Designing a nanobody against a ribonuclease P protein

The target is the ribonuclease P protein component from the Parcubacteria group: MISKNRRIPRELFKPLLESRKYFNSAHFSLRIAKAETPRLTISVSKKVSKKAVVRNKIRRRVYSAVHNLMPELSDNLFLLIAKAGSENIKGQDLKDELVELLKKV

The starting nanobody, numbered sequentially along its chain, is: QVQLVESGGGLVQAGGSLRLSCAASGISLDGIDFGWYRQAPGKERELVAGIIDAIDRPYYADSVKGRFTISRDNAKNTVYLQMNSLKPEDTAVYYCAAQRGGPSTWQYWGQGTQVTVSS

All structures and binding outcomes here are predicted from models of the complex, not measured.

The first mutant has isoleucine in place of Phe34 and methionine in place of Gly50, binder residues that graze target Leu17 and Phe13, respectively. It is predicted to bind far worse than the starting design, which remains the incumbent. No reliable pose emerges, perhaps because methionine needs room that glycine leaves free.

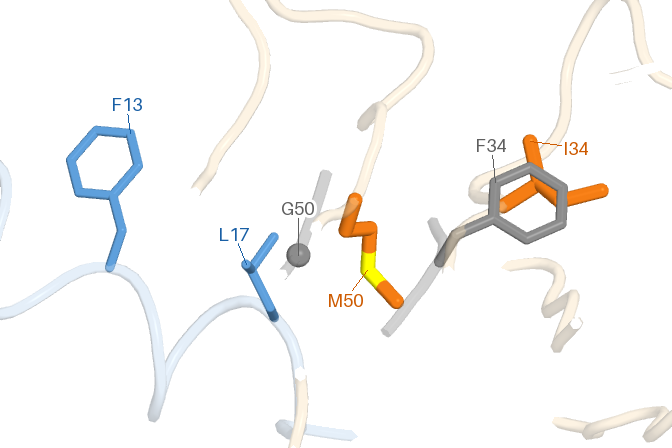
Methionine in place of Gly50 and isoleucine in place of Phe34 near target Phe13 and Leu17, with old side chains gray, new ones orange and target residues blue. Only one of the repeated predictions is pictured each time, with dashes for its possible hydrogen bonds; some don't hold up in repeat predictions, and the text doesn't count them.

Next come glutamine in place of Asp33, leucine in place of Ile51 and methionine in place of Tyr59. Asp33 forms a salt bridge with target Arg31 and rests on target Leu17, Tyr59 lies against target Phe13, and Ile51 skims both hydrophobic residues. The predicted result is a large setback. The pose is uncertain, but losing the charge pair is a plausible cost.

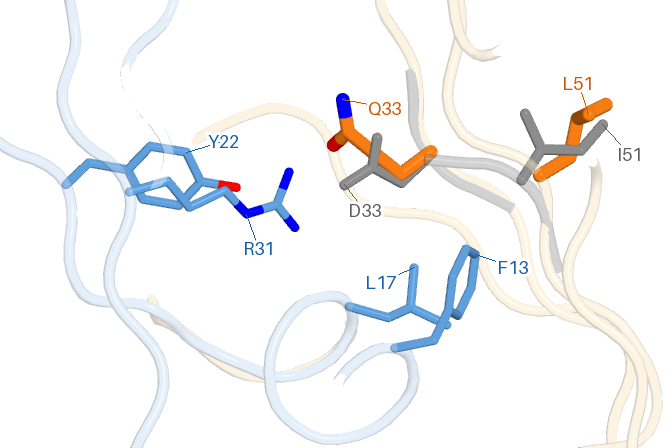
Glutamine in place of Asp33 and leucine in place of Ile51, overlaid on the earlier pose near target Phe13, Leu17 and Arg31.

Another mutant has threonine in place of Ile51, at the fringe of the interface, and histidine in place of Arg57, near the like-charged target Arg7. Its computed affinity trails the incumbent's by far. No convincing complex forms; a polar residue at 51 may unsettle the binder's CDR2 loop, outweighing any relief of repulsion.

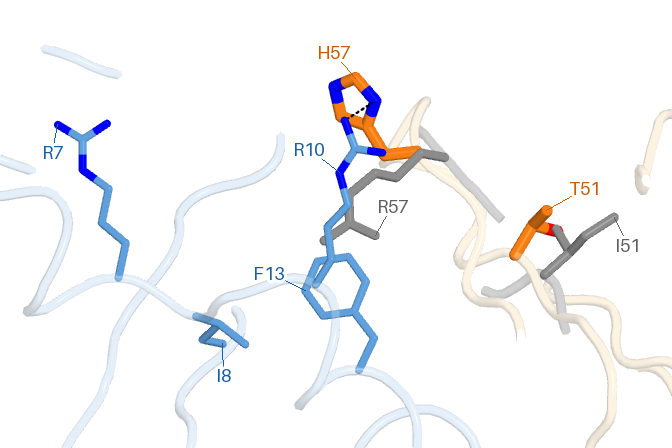
Histidine in place of Arg57 and threonine in place of Ile51, with target Arg7, Arg10 and Phe13.

Glutamate in place of Tyr59, which contacts target Phe13, is paired with glutamine in place of Thr105, which contacts target Arg20. The modelled complex appears about as stable as the incumbent, which is retained. Both contacts persist, and Glu59 adds a salt bridge to target Arg10 that may merely offset the lost aromatic ring.

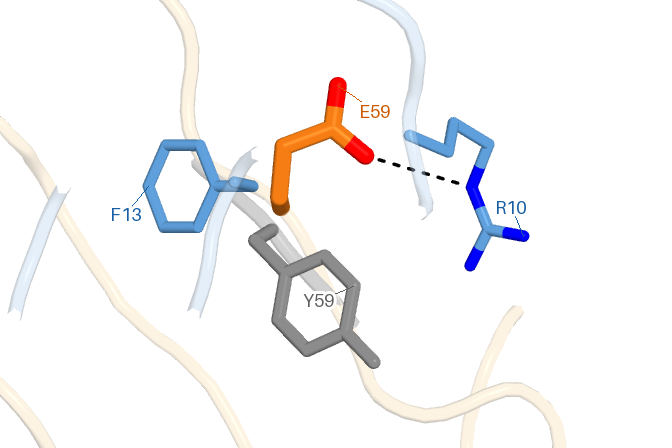
Glutamate in place of Tyr59, with target Arg10 and Phe13.

The next mutant has leucine in place of Tyr59, glutamate in place of Gln99 and glycine in place of Pro103. The old residues respectively touch target Phe13, hydrogen-bond to the backbone of target Leu17 and brush target Asn24. Computation predicts much weaker binding. There is no dependable pose, though glutamate cannot donate a hydrogen bond as glutamine does, and glycine may loosen CDR3.

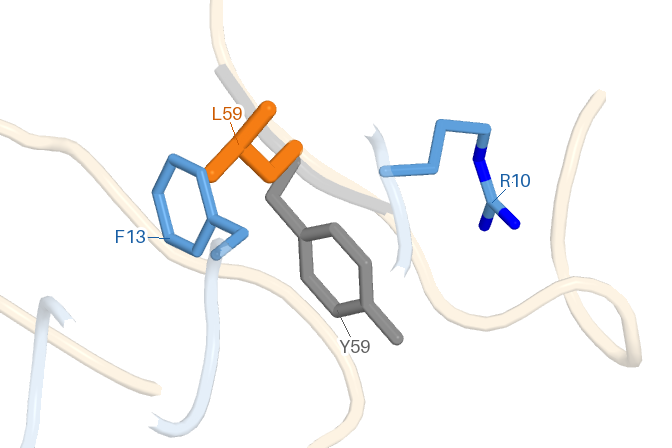
Leucine in place of Tyr59, overlaid on the earlier pose near target Arg10 and Phe13.

Proline in place of Ser104 and phenylalanine in place of Trp106 alter CDR3 residues with no steady target contact. The pair is predicted to enhance affinity, and this mutant becomes the incumbent. Neither new residue makes steady contact, but Gln99 now packs against target Leu17 and Pro103 against target Tyr22, suggesting a better-shaped loop.

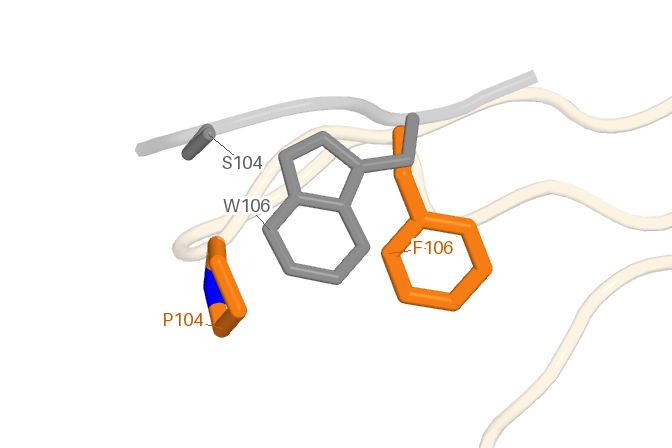
Phenylalanine in place of Trp106 and proline in place of Ser104, with no target residue close enough to draw.

Onto this design go isoleucine in place of Phe34, lysine in place of Tyr59 and glycine in place of Pro103. Phe34 grazes target Leu17, Tyr59 rests on target Arg10 and Phe13, and Pro103 meets target Tyr22. The mutant is predicted to bind far worse. Its placement is unresolved; lysine may repel target Arg10, and glycine offers little packing surface.

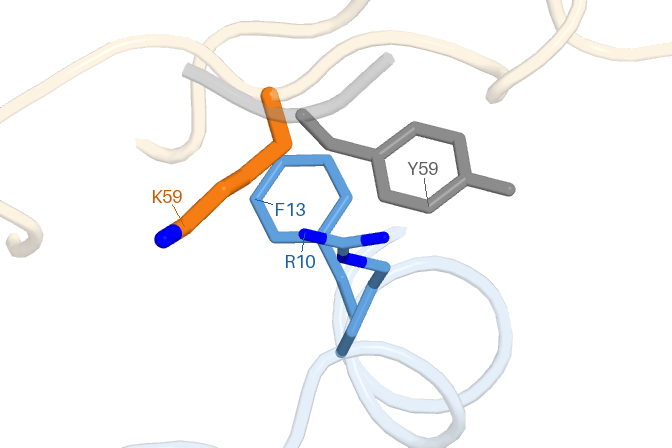
Lysine in place of Tyr59, with target Arg10 and Phe13.

Leucine in place of Ile52 accompanies serine in place of Gln99. Ile52 nestles among Phe13, Leu16 and Leu17 on a target helix, while Gln99 bonds to that helix's backbone. The prediction is a severe setback. With no trustworthy pose, one can only infer that leucine's branching fits poorly or that serine is too short.

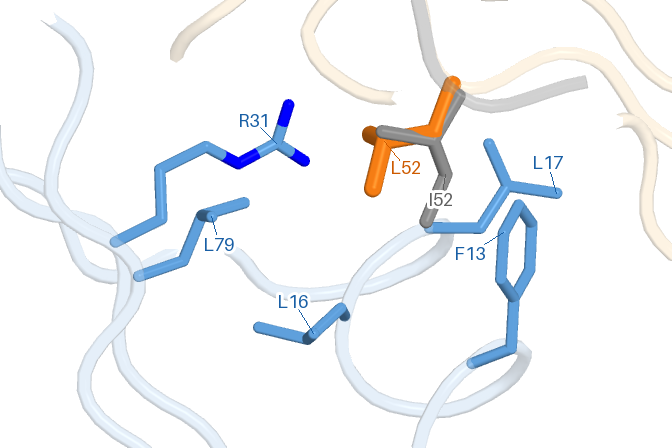
Leucine in place of Ile52, with target Phe13, Leu16 and Leu17.

The next mutations are serine in place of Asp30, glutamate in place of Gly101 and arginine in place of Pro103. Asp30 pairs with target Lys47, Gly101 skims target Ser19, Arg20, Tyr22 and Arg31, and Pro103 lies on target Tyr22. Predicted affinity falls far below the incumbent's. Ser30 hydrogen-bonds to target Lys47, binder Asp53 takes over the salt bridge, and Glu101 reaches target Ile81. However, Arg103 leaves the tyrosine, and binder Gln99 and Gln107 also lose contacts, suggesting a disturbed CDR3.

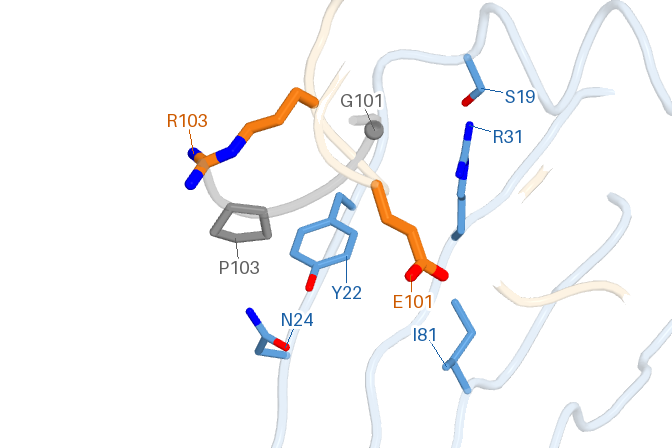
Glutamate in place of Gly101 and arginine in place of Pro103, with target Ser19, Tyr22 and Ile81.

Aspartate in place of Gly101 and glutamate in place of Gly102 add side chains where the binder lightly touches target Tyr22. The modelled complex appears far less stable. Glu102 packs against that tyrosine, but the pose shifts, Asp101 finds no steady partner and Gln99 releases target Leu17. The loop may need glycine's compactness or flexibility.

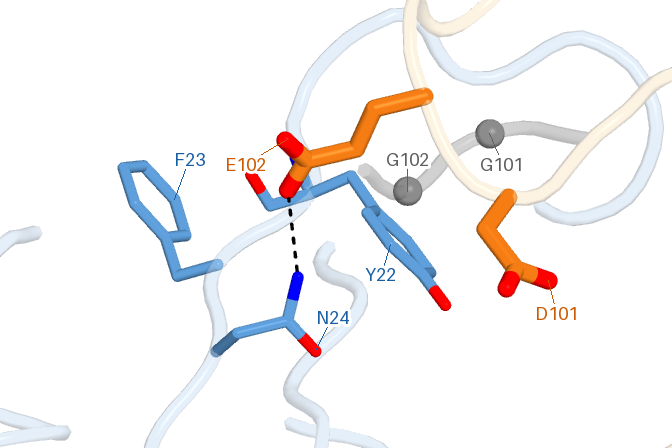
Aspartate in place of Gly101 and glutamate in place of Gly102 near target Tyr22 and Asn24, with the old binder overlaid on the new pose.

Another mutant has aspartate in place of both Gly31, which brushes target Lys47, and Ile52, which sits on the target's hydrophobic helix face. The calculation predicts greatly weakened binding. No credible pose results, probably because burying a charge among nonpolar side chains is costly.

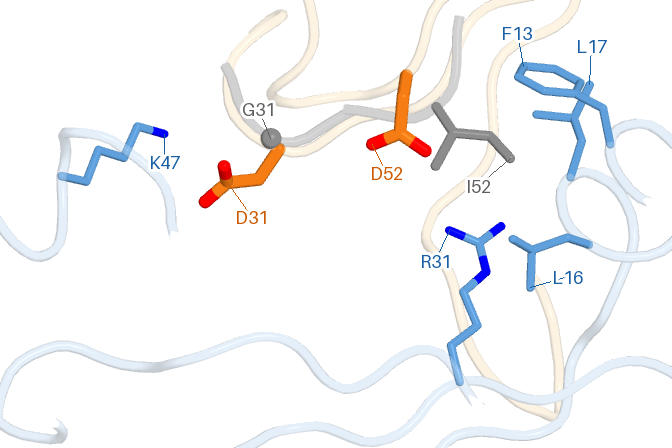
Aspartate in place of Ile52 and Gly31, overlaid on the earlier pose near target Phe13, Leu16, Leu17 and Lys47.

Serine in place of Asp30, serine in place of Gln99 and glutamate in place of Gly101 are now combined, at positions meeting target Lys47, Leu17 and, lightly, the region around Tyr22. The set is predicted to reduce affinity sharply. Glu101 lies against target Tyr22, but Ser30 hardly reaches the lysine and Ser99 has no steady partner. Lost polar contacts and a crowded loop may both contribute.

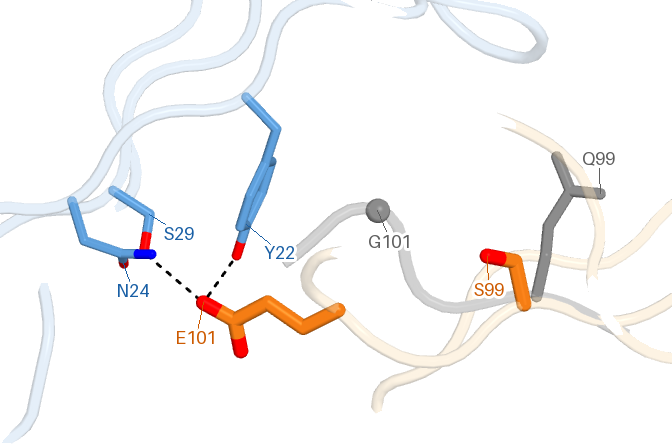
Glutamate in place of Gly101 and serine in place of Gln99 near target Tyr22, Asn24 and Ser29, with the old binder overlaid on the new pose.

Tryptophan in place of Ile52 and isoleucine in place of Tyr59 change residues that both press on target Phe13. According to the prediction, this mutant binds far worse. It cannot be placed with confidence; tryptophan, though hydrophobic, may be too bulky here.

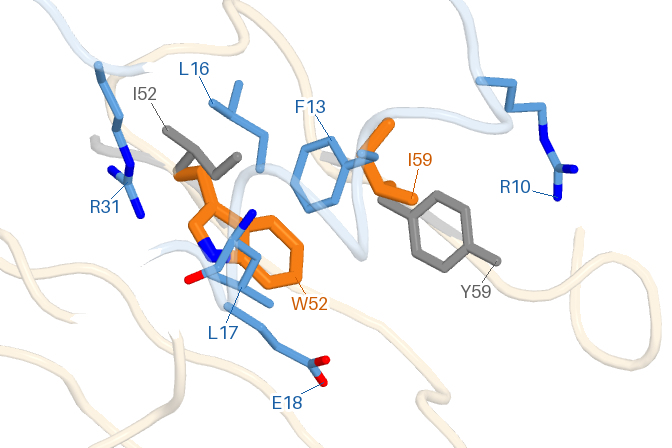
Tryptophan in place of Ile52 and isoleucine in place of Tyr59, overlaid on the earlier pose near target Arg10, Phe13 and Leu17.

Next come glutamate in place of Arg57, tyrosine in place of Pro103 and glycine in place of Thr105. Arg57 grazes target Phe13, while the others rest on target Tyr22 and Arg20, respectively. The predicted result is an improvement, and all three mutations enter the incumbent. In a shifted pose, Glu57 packs against target Arg10 and Phe13 and forms a salt bridge with the arginine, as binder Asp62 loses its own. Tyr103 meets target Tyr22, and Gly105 hydrogen-bonds to target Ser19, backbone to backbone. Charge complementarity and a closer backbone approach probably help, although no mutation is tested alone.

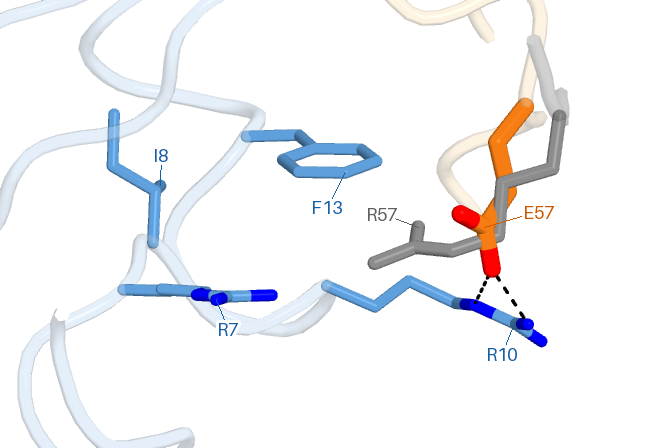
Glutamate in place of Arg57, with target Arg7, Arg10 and Phe13.

The following mutant has phenylalanine in place of Gly50 and lysine in place of Phe106. Gly50 skims target Leu17, while Phe106 now packs against it and makes a backbone hydrogen bond to target Arg20. Expected affinity lags far behind the incumbent's. No clear pose emerges; crowding at 50 or a charge beside the leucine could be responsible.

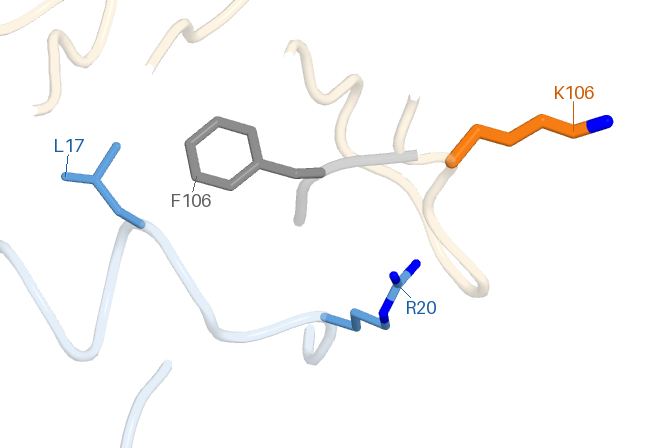
Lysine in place of Phe106, overlaid on the earlier pose near target Leu17 and Arg20.

Methionine in place of Gly31, which brushes target Lys47, joins aspartate in place of Glu57, the partner of target Arg10 and Phe13. The complex appears much less stable in the model. Asp57 keeps the salt bridge but loses the phenylalanine, and Met31 adds little contact. Binder Asp33, Tyr103 and Pro104 also lose packing. Length may matter at 57 as well as charge.

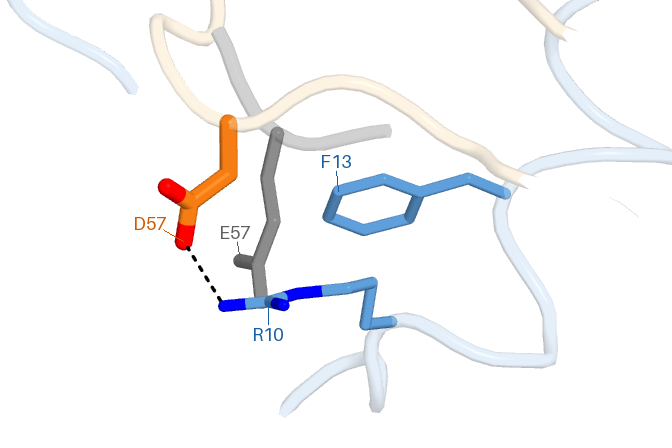
Aspartate in place of Glu57, with target Arg10 and Phe13.

Aspartate in place of Ile51 and asparagine in place of Gln107 alter residues that only graze target Leu17 and Arg20, respectively. Computation predicts far weaker binding, with no reliable pose. Such faint contacts do not explain the loss, but a charge at 51 may disrupt the nanobody's own packing.

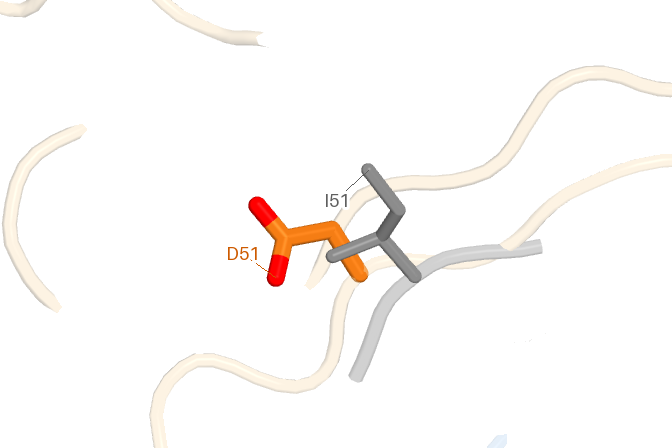
Aspartate in place of Ile51, with no target residue close enough to draw.

Tyrosine in place of Asp33 comes with isoleucine in place of Phe106. Both old residues contact target Leu17, and Asp33 also pairs with target Arg31. The mutations are predicted to reduce affinity greatly. The pose is again uncertain, and the missing negative charge is a likely contributor.

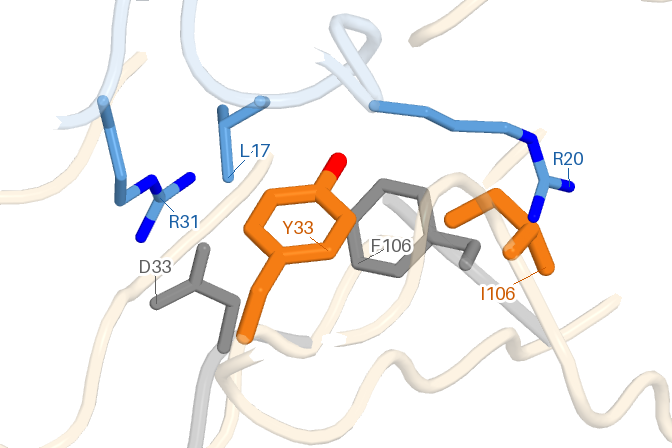
Tyrosine in place of Asp33 and isoleucine in place of Phe106, overlaid on the earlier pose near target Leu17, Arg20 and Arg31.

Threonine in place of Pro58, which skims target Arg10 and Phe13, is paired with serine in place of Gln107, which brushes target Arg20. This mutant is predicted to bind better and becomes the incumbent. Thr58 only grazes target Phe13, and Ser107 has no steady contact. Elsewhere, Asp30, Leu47 and Ile55 gain packing against target Lys47, Glu18 and Ile8, respectively, while some packing against target Arg10, Lys14 and Leu79 disappears. The contacts give no clear explanation, so the benefit may be indirect.

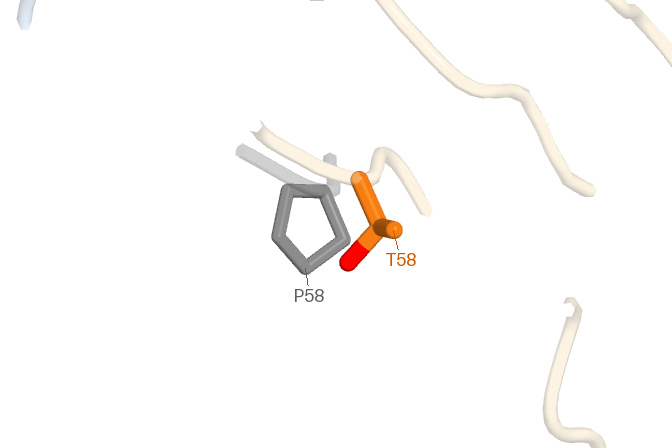
Threonine in place of Pro58, with no target residue close enough to draw.

The best design carries Glu57, Thr58, Tyr103, Pro104, Gly105, Phe106 and Ser107. It has a confidently modelled interface and is predicted to bind far better than the start. Its sequence is: QVQLVESGGGLVQAGGSLRLSCAASGISLDGIDFGWYRQAPGKERELVAGIIDAIDETYYADSVKGRFTISRDNAKNTVYLQMNSLKPEDTAVYYCAAQRGGYPGFSYWGQGTQVTVSS

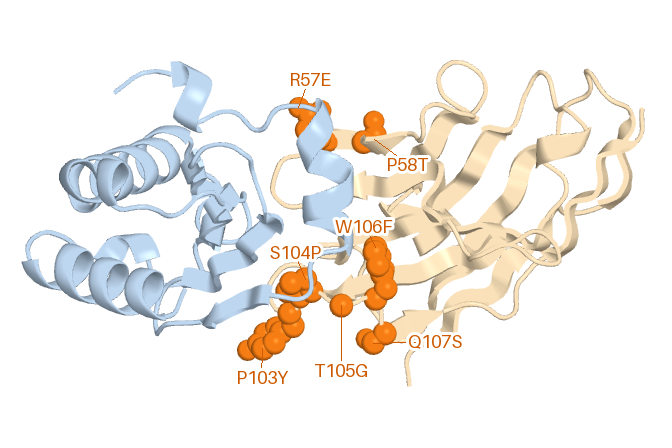
The final complex, with the target pale blue, the binder pale orange and side chains that differ from the start as orange spheres.

The predictions favor a binder that covers the target's helical Phe13, Leu16 and Leu17 with well-fitted nonpolar surface, supplied by Leu47, Ile52, Ile55, Tyr59 and Phe106. Around this patch, they favor acidic Asp30 and Asp33 opposite target Lys47 and Arg31, and hydrogen bonds from Tyr37 to target Glu18 and from Gln99 to the backbone of target Leu17. At binder position 57, glutamate appears to suit the basic surroundings while reaching target Phe13. In CDR3, the favored arrangement has glycines at 101, 102 and 105, with Tyr103 and Pro104 against target Tyr22.

Because the mutations come in groups, the warnings are inferences. The predictions disfavor designs that replace the binder's Ile52, Asp33 or Gln99, add bulk at 50, put polar residues at 51, or put acidic side chains at 101 and 102.